# Mutations in a minibinder against a (p)ppGpp synthase/HD superfamily hydrolase

The target is a (p)ppGpp synthase/HD superfamily hydrolase from Hyphomicrobiales.

Target sequence: MTMLRDAITMAALAHDGQTDKIGAPYIFHPLRVASTFSDEMLQVIAVLHDVVEDTDTALSDIDARFPQAVVNAVEALTRRSEESYKKFIDRVALNPNARLVKIADIRDNLRPGRTPSSAV

Starting binder: SPEMMLILLARLFEAAQKMKLTVPQLRAAIEEVREYAESVRQAIESSEELSEEEKEELLRELDELAERFLAFLERRKREKEEEDAAQ

All structures and binding effects described here are computed predictions, and none has been measured.

## Glu32Val

Glu32Val, in binder helix 2, brings a large predicted loss against the starting design, which remains the current lead. Glutamate forms a salt bridge with target Arg32 and rests against Ala24 and Phe28, whereas valine keeps only Phe28. The lost interactions probably outweigh any relief from removing a negative charge near target Asp20.

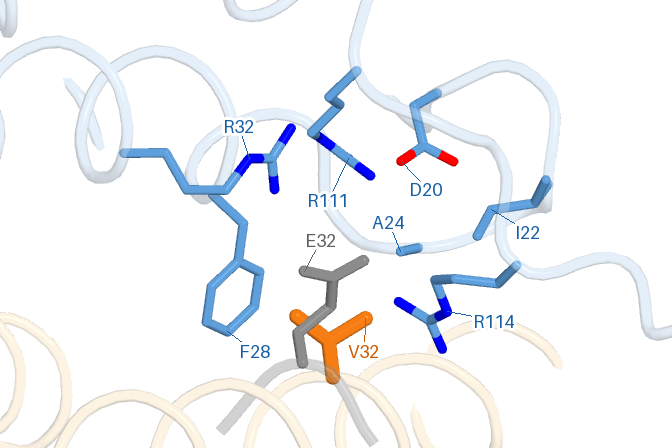
Glu32Val, with the old side chain in gray, the new one in orange and target residues, including Asp20, Phe28 and Arg32, in blue. Here and below, any dashes link polar atoms that lie close in one sampled model; the text counts only contacts that most of the models share.

## Ala28Gly

Ala28Gly, also in helix 2, is predicted to be strongly deleterious. The alanine methyl sits against target Ala24, while glycine only grazes Ala24 and Pro25. Glycine's flexibility may also destabilize the helix.

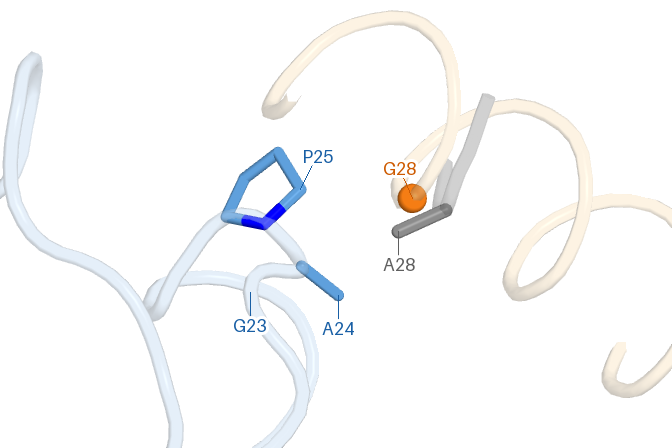
Ala28Gly beside target Gly23, Ala24 and Pro25.

## Glu35Trp

With Glu35Trp in helix 2, the candidate is far inferior to the current lead by the score. The salt bridge to target Arg111 disappears, and tryptophan finds no lasting partner. Binder Glu32 gains a bridge to target Arg114, apparently too little compensation.

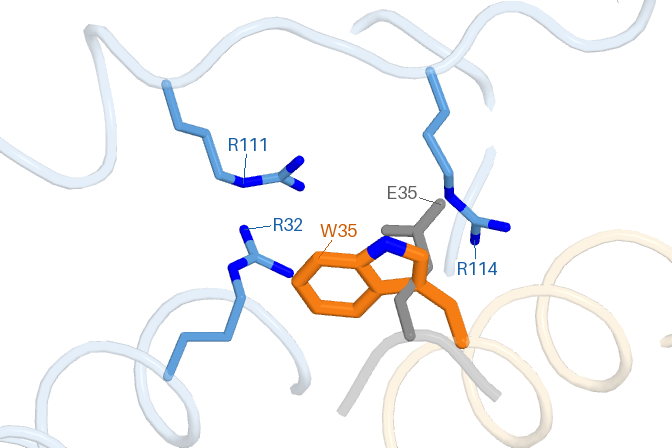
Glu35Trp near target Arg32, Arg111 and Arg114.

## Ala28Asp

Ala28Asp makes the candidate much less likely to bind, by the model. Aspartate reaches target Gly23 as well as Ala24, but binder Leu21, Ala29 and Tyr36 lose their respective contacts with target Pro25, Phe28 and Ser35. A short, charged side chain that favors helices poorly may unsettle the surrounding packing.

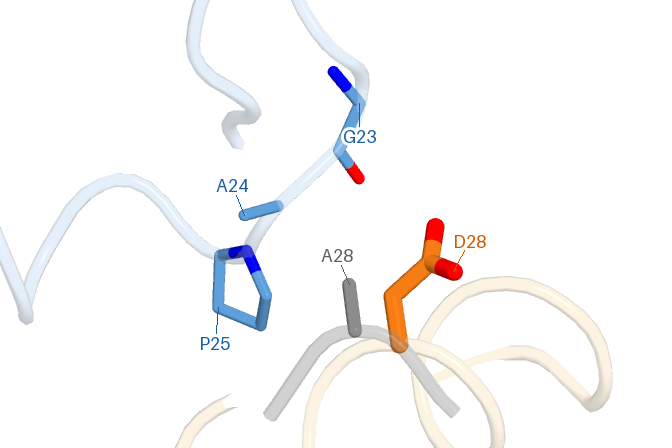
Ala28Asp against target Gly23, Ala24 and Pro25.

## Met19Phe

Met19Phe, in the loop between binder helices 1 and 2, gives a large predicted loss. The ring retains methionine's contact with target Asp16 and adds Ala12, yet binder Leu8, Leu21 and Ala29 separate from target Ala34, Pro25 and Phe28, respectively. Accommodating the rigid ring may shift the binder.

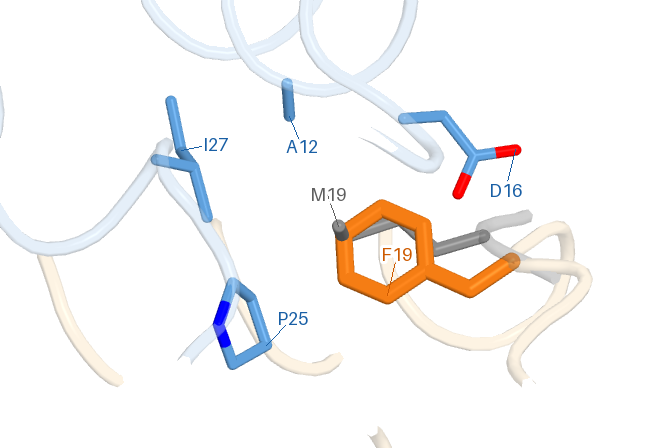
Met19Phe with target Ala12, Asp16, Pro25 and Ile27.

## Leu12Phe

Leu12Phe, in helix 1, is inferior by the score. Both side chains meet the target's hydrophobic Ile27, Phe28 and Leu31. Elsewhere, binder Leu21 loses target Pro25, binder Glu32 loses target Ala24, and binder Tyr36 loses target Leu31, suggesting that the extra bulk pushes them away.

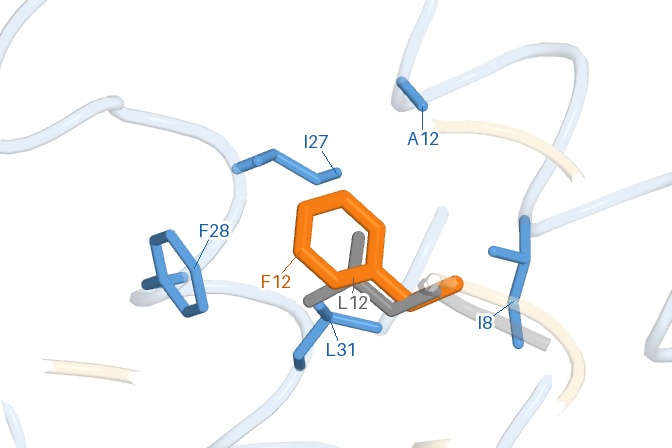
Leu12Phe facing target Ile27, Phe28 and Leu31.

## Leu8Ile, Glu14Asp and Ala29Met

Leu8Ile and Glu14Asp in helix 1, with Ala29Met in helix 2, are predicted to be highly deleterious together. In the current lead, Leu8 nestles among target Leu4, Leu31, Ala34 and Ser35; Glu14 pairs with target Arg5; and Ala29 lies against target Pro25 and Phe28. The candidate cannot be placed reliably on the target, so its contacts are unknown, and no single mutation can be blamed.

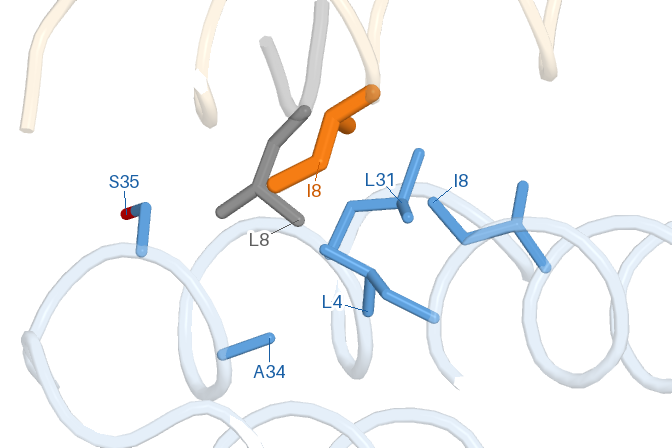
Leu8Ile among target Leu4, Ile8, Leu31, Ala34 and Ser35.

## Tyr36His

A large predicted loss follows from Tyr36His in helix 2. Tyrosine covers target Leu31 and Ser35. The smaller, more polar histidine may cover them poorly, although the modelled complex is too uncertain to show this.

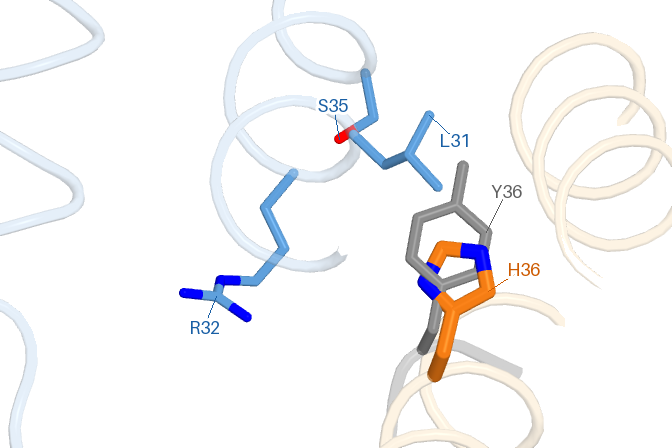
Tyr36His next to target Leu31, Arg32 and Ser35.

## Leu12Ile

By the model, Leu12Ile leaves the binder far less likely to bind. Isoleucine keeps target Ile27 and Leu31 but misses Phe28. Since phenylalanine also fares worse than leucine, this site seems to select for shape as well as hydrophobicity.

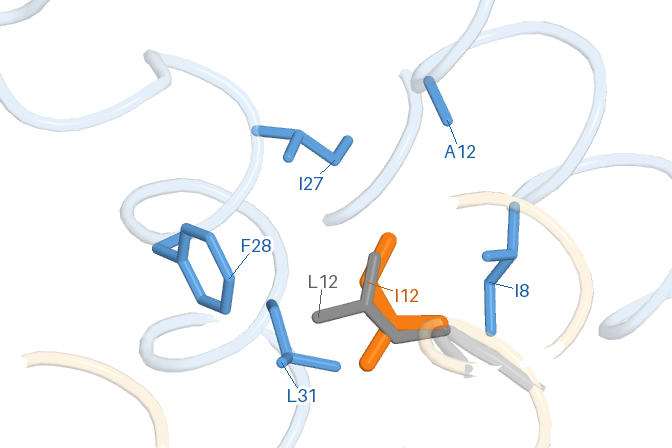
Leu12Ile with target Ile27, Phe28 and Leu31.

## Leu8Glu, Lys18Ile and Glu32Leu

The candidate combining Leu8Glu, Lys18Ile and Glu32Leu is far inferior by the score, and has no dependable bound arrangement. It puts a charge where binder Leu8 meets a largely hydrophobic surface, replaces the helix 1 lysine touching target Leu13, and removes the partner of target Arg32. The first and last changes look costly, but their effects cannot be separated.

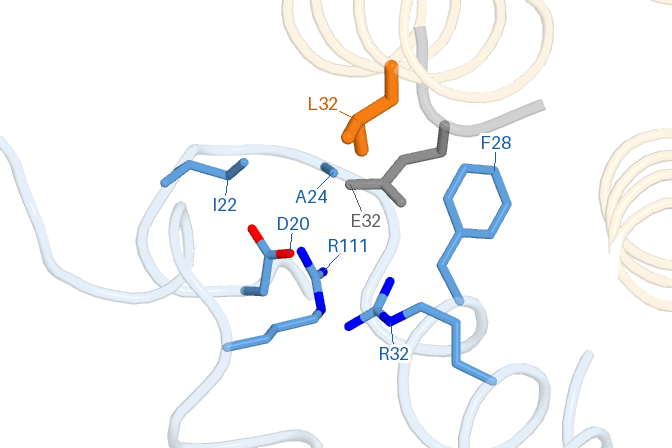
Glu32Leu near target Asp20, Ala24, Phe28 and Arg32.

## Leu8Ile, Leu21Tyr and Glu35Pro

Together, Leu8Ile, Leu21Tyr and Glu35Pro produce a large predicted loss, so the starting design is still the current lead. Leu21 is the binder loop's contact with target Pro25. Proline cannot replace the bridge to target Arg111 and may distort helix 2, while isoleucine may fit position 8 poorly. With the binder's placement unresolved, these explanations are tentative.

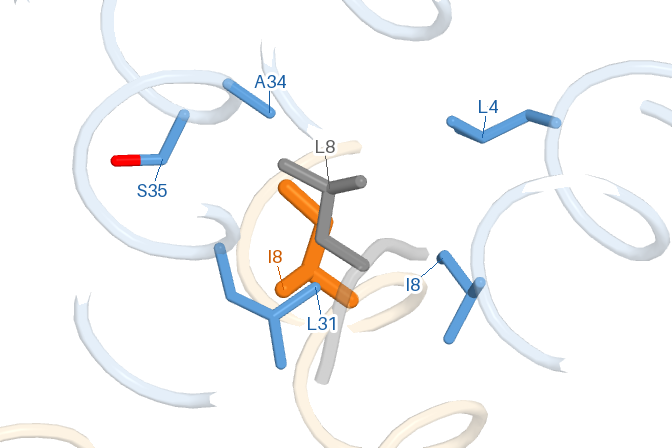
Leu8Ile facing target Leu4, Leu31, Ala34 and Ser35.

## Lys18Leu

Lys18Leu, late in helix 1, yields a predicted gain and becomes the current lead. Both residues touch target Leu13, so no new contact explains the result. A nonpolar side chain may simply suit that neighbor better than lysine does.

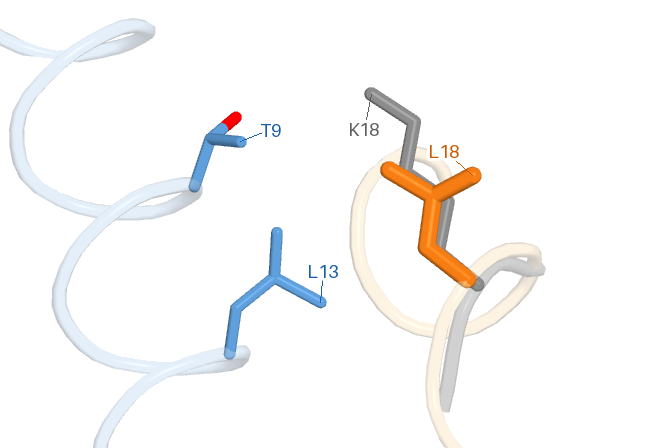
Lys18Leu beside target Thr9 and Leu13.

## Ile7Pro

Ile7Pro, in helix 1, is predicted to be beneficial and joins Lys18Leu in the current lead. Neither residue holds a consistent target contact here, but binder Ser1 gains a hydrogen bond to target Ser38, and binder Met5 settles against target Ser35. Proline may bend the start of the helix toward the target.

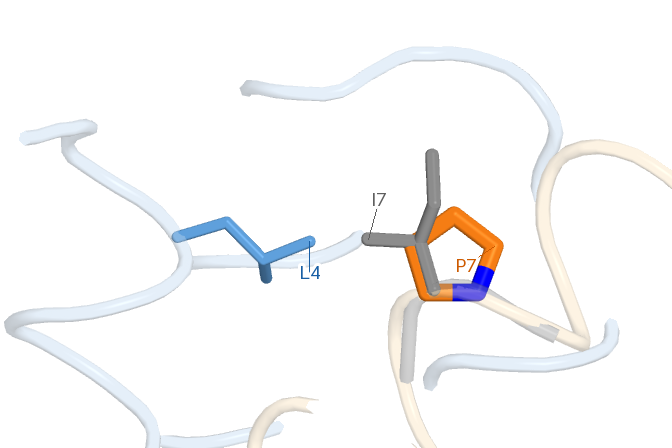
Ile7Pro near target Leu4.

## Arg11Tyr, Leu18Arg and Leu21Phe

The candidate with Arg11Tyr, Leu18Arg and Leu21Phe is superior by the score, and all three mutations enter the current lead. In helix 1, Tyr11 retains target Arg5 and Ile8, adds Leu4 and removes a positive charge beside Arg5. Binder Leu8 also reaches target Ile8. Binder Arg18 and Phe21 preserve the contacts with target Leu13 and Pro25, respectively. Reduced repulsion and broader packing are plausible causes, though no mutation is tested alone.

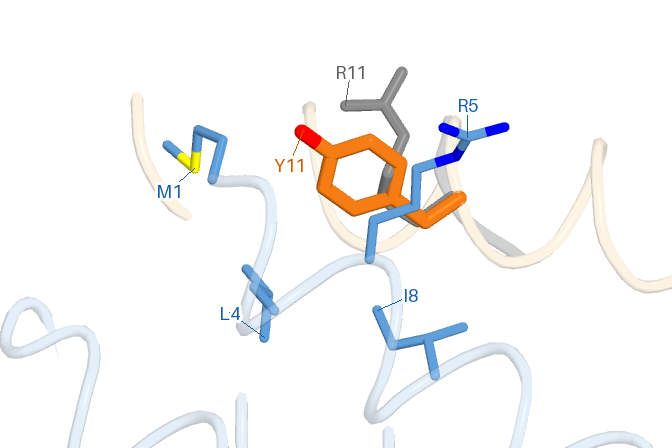
Arg11Tyr with target Met1, Leu4, Arg5 and Ile8.

## Ala28Met

Ala28Met is predicted to be neutral and is not kept. Methionine extends the contact with target Ala24 to Ile22 and Gly23, but touching more of this loop appears to add little.

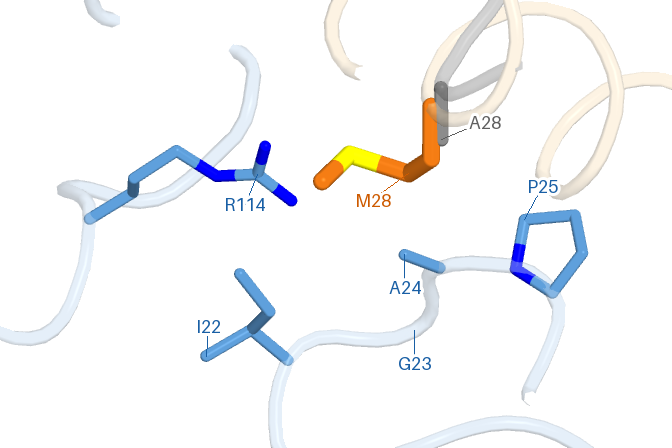
Ala28Met along target Ile22, Gly23 and Ala24.

## Glu14Thr

With Glu14Thr, the candidate is about as likely to bind as the current lead, by the model, and glutamate stays. Threonine gives up both the packing and the salt bridge with target Arg5. That pairing seems dispensable, perhaps because water competes for the charges.

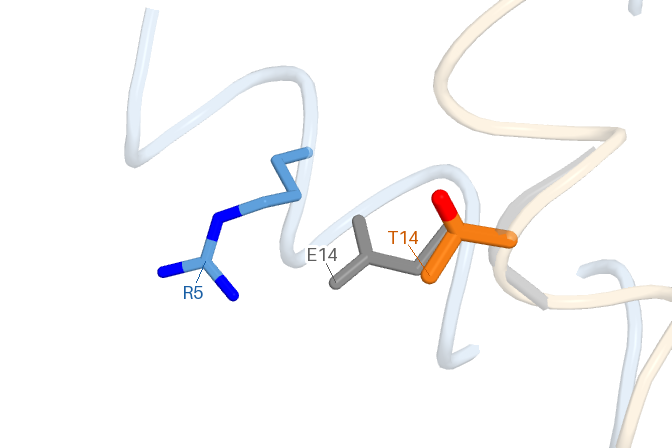
Glu14Thr opposite target Arg5.

## Leu12Met, Glu14Arg and Gln25Ala

Leu12Met, Glu14Arg and Gln25Ala amount to a predicted loss and are dropped. Met12 keeps target Ile27 and Leu31 but loses Phe28. Arg14 still touches target Arg5, now with a like charge. In helix 2, Ala25 gives up glutamine's contact with target Thr19 and merely brushes Gly23 and Pro25. Any of these could contribute.

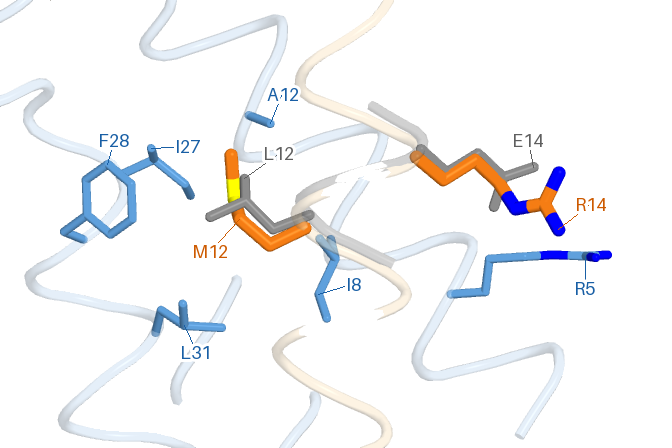
Leu12Met and Glu14Arg with target Arg5, Ile27, Phe28 and Leu31.

## Ala28Gln

Ala28Gln is about level with the current lead by the score, so alanine remains. Glutamine touches target Gly23 and Ala24, just as aspartate does in the starting background. Contacts alone therefore do not explain their different outcomes; glutamine's neutrality and greater helix preference might.

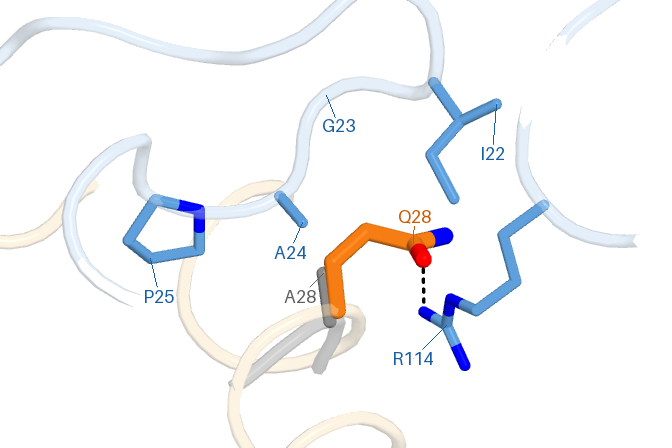
Ala28Gln beside target Gly23, Ala24 and Pro25.

## The final lead: Ile7Pro, Arg11Tyr, Lys18Arg and Leu21Phe

The best design overall carries Ile7Pro, Arg11Tyr, Lys18Arg (by way of leucine) and Leu21Phe. It shows a large predicted gain over the start, and its interface is modelled with confidence.

Final binder: SPEMMLPLLAYLFEAAQRMKFTVPQLRAAIEEVREYAESVRQAIESSEELSEEEKEELLRELDELAERFLAFLERRKREKEEEDAAQ

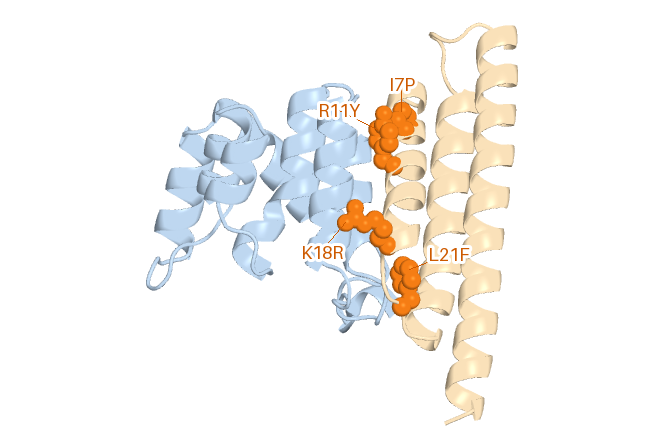
The final complex, with the target in pale blue, the binder in pale orange and side chains that differ from the start as orange spheres.

## What the target wants from a binder

The predictions favor a hydrophobic face on helix 1, with binder Leu8, Tyr11 and Leu12 covering target Leu4, Ile8, Ile27, Phe28 and Leu31. Leucine is preferred to isoleucine or phenylalanine at position 12, and proline to isoleucine at 7. From helix 2, Ala29 and Val33 meet target Phe28, Tyr36 covers target Leu31 and Ser35, and acidic Glu32 pairs with target Arg32.

In the binder loop, the favored arrangement has flexible Met19, a backbone hydrogen bond from Lys20 to target Asp16, and a hydrophobic residue at 21 against target Pro25. Binder position 28 accepts uncharged helix formers (alanine, methionine or glutamine), and position 14 can do without its salt bridge.

The predictions argue against glycine or aspartate at binder position 28, phenylalanine at 19, valine at 32 and histidine at 36. Tryptophan at 35 is also disfavored in the starting design, although Glu35's bridge to target Arg111 is absent from the final interface.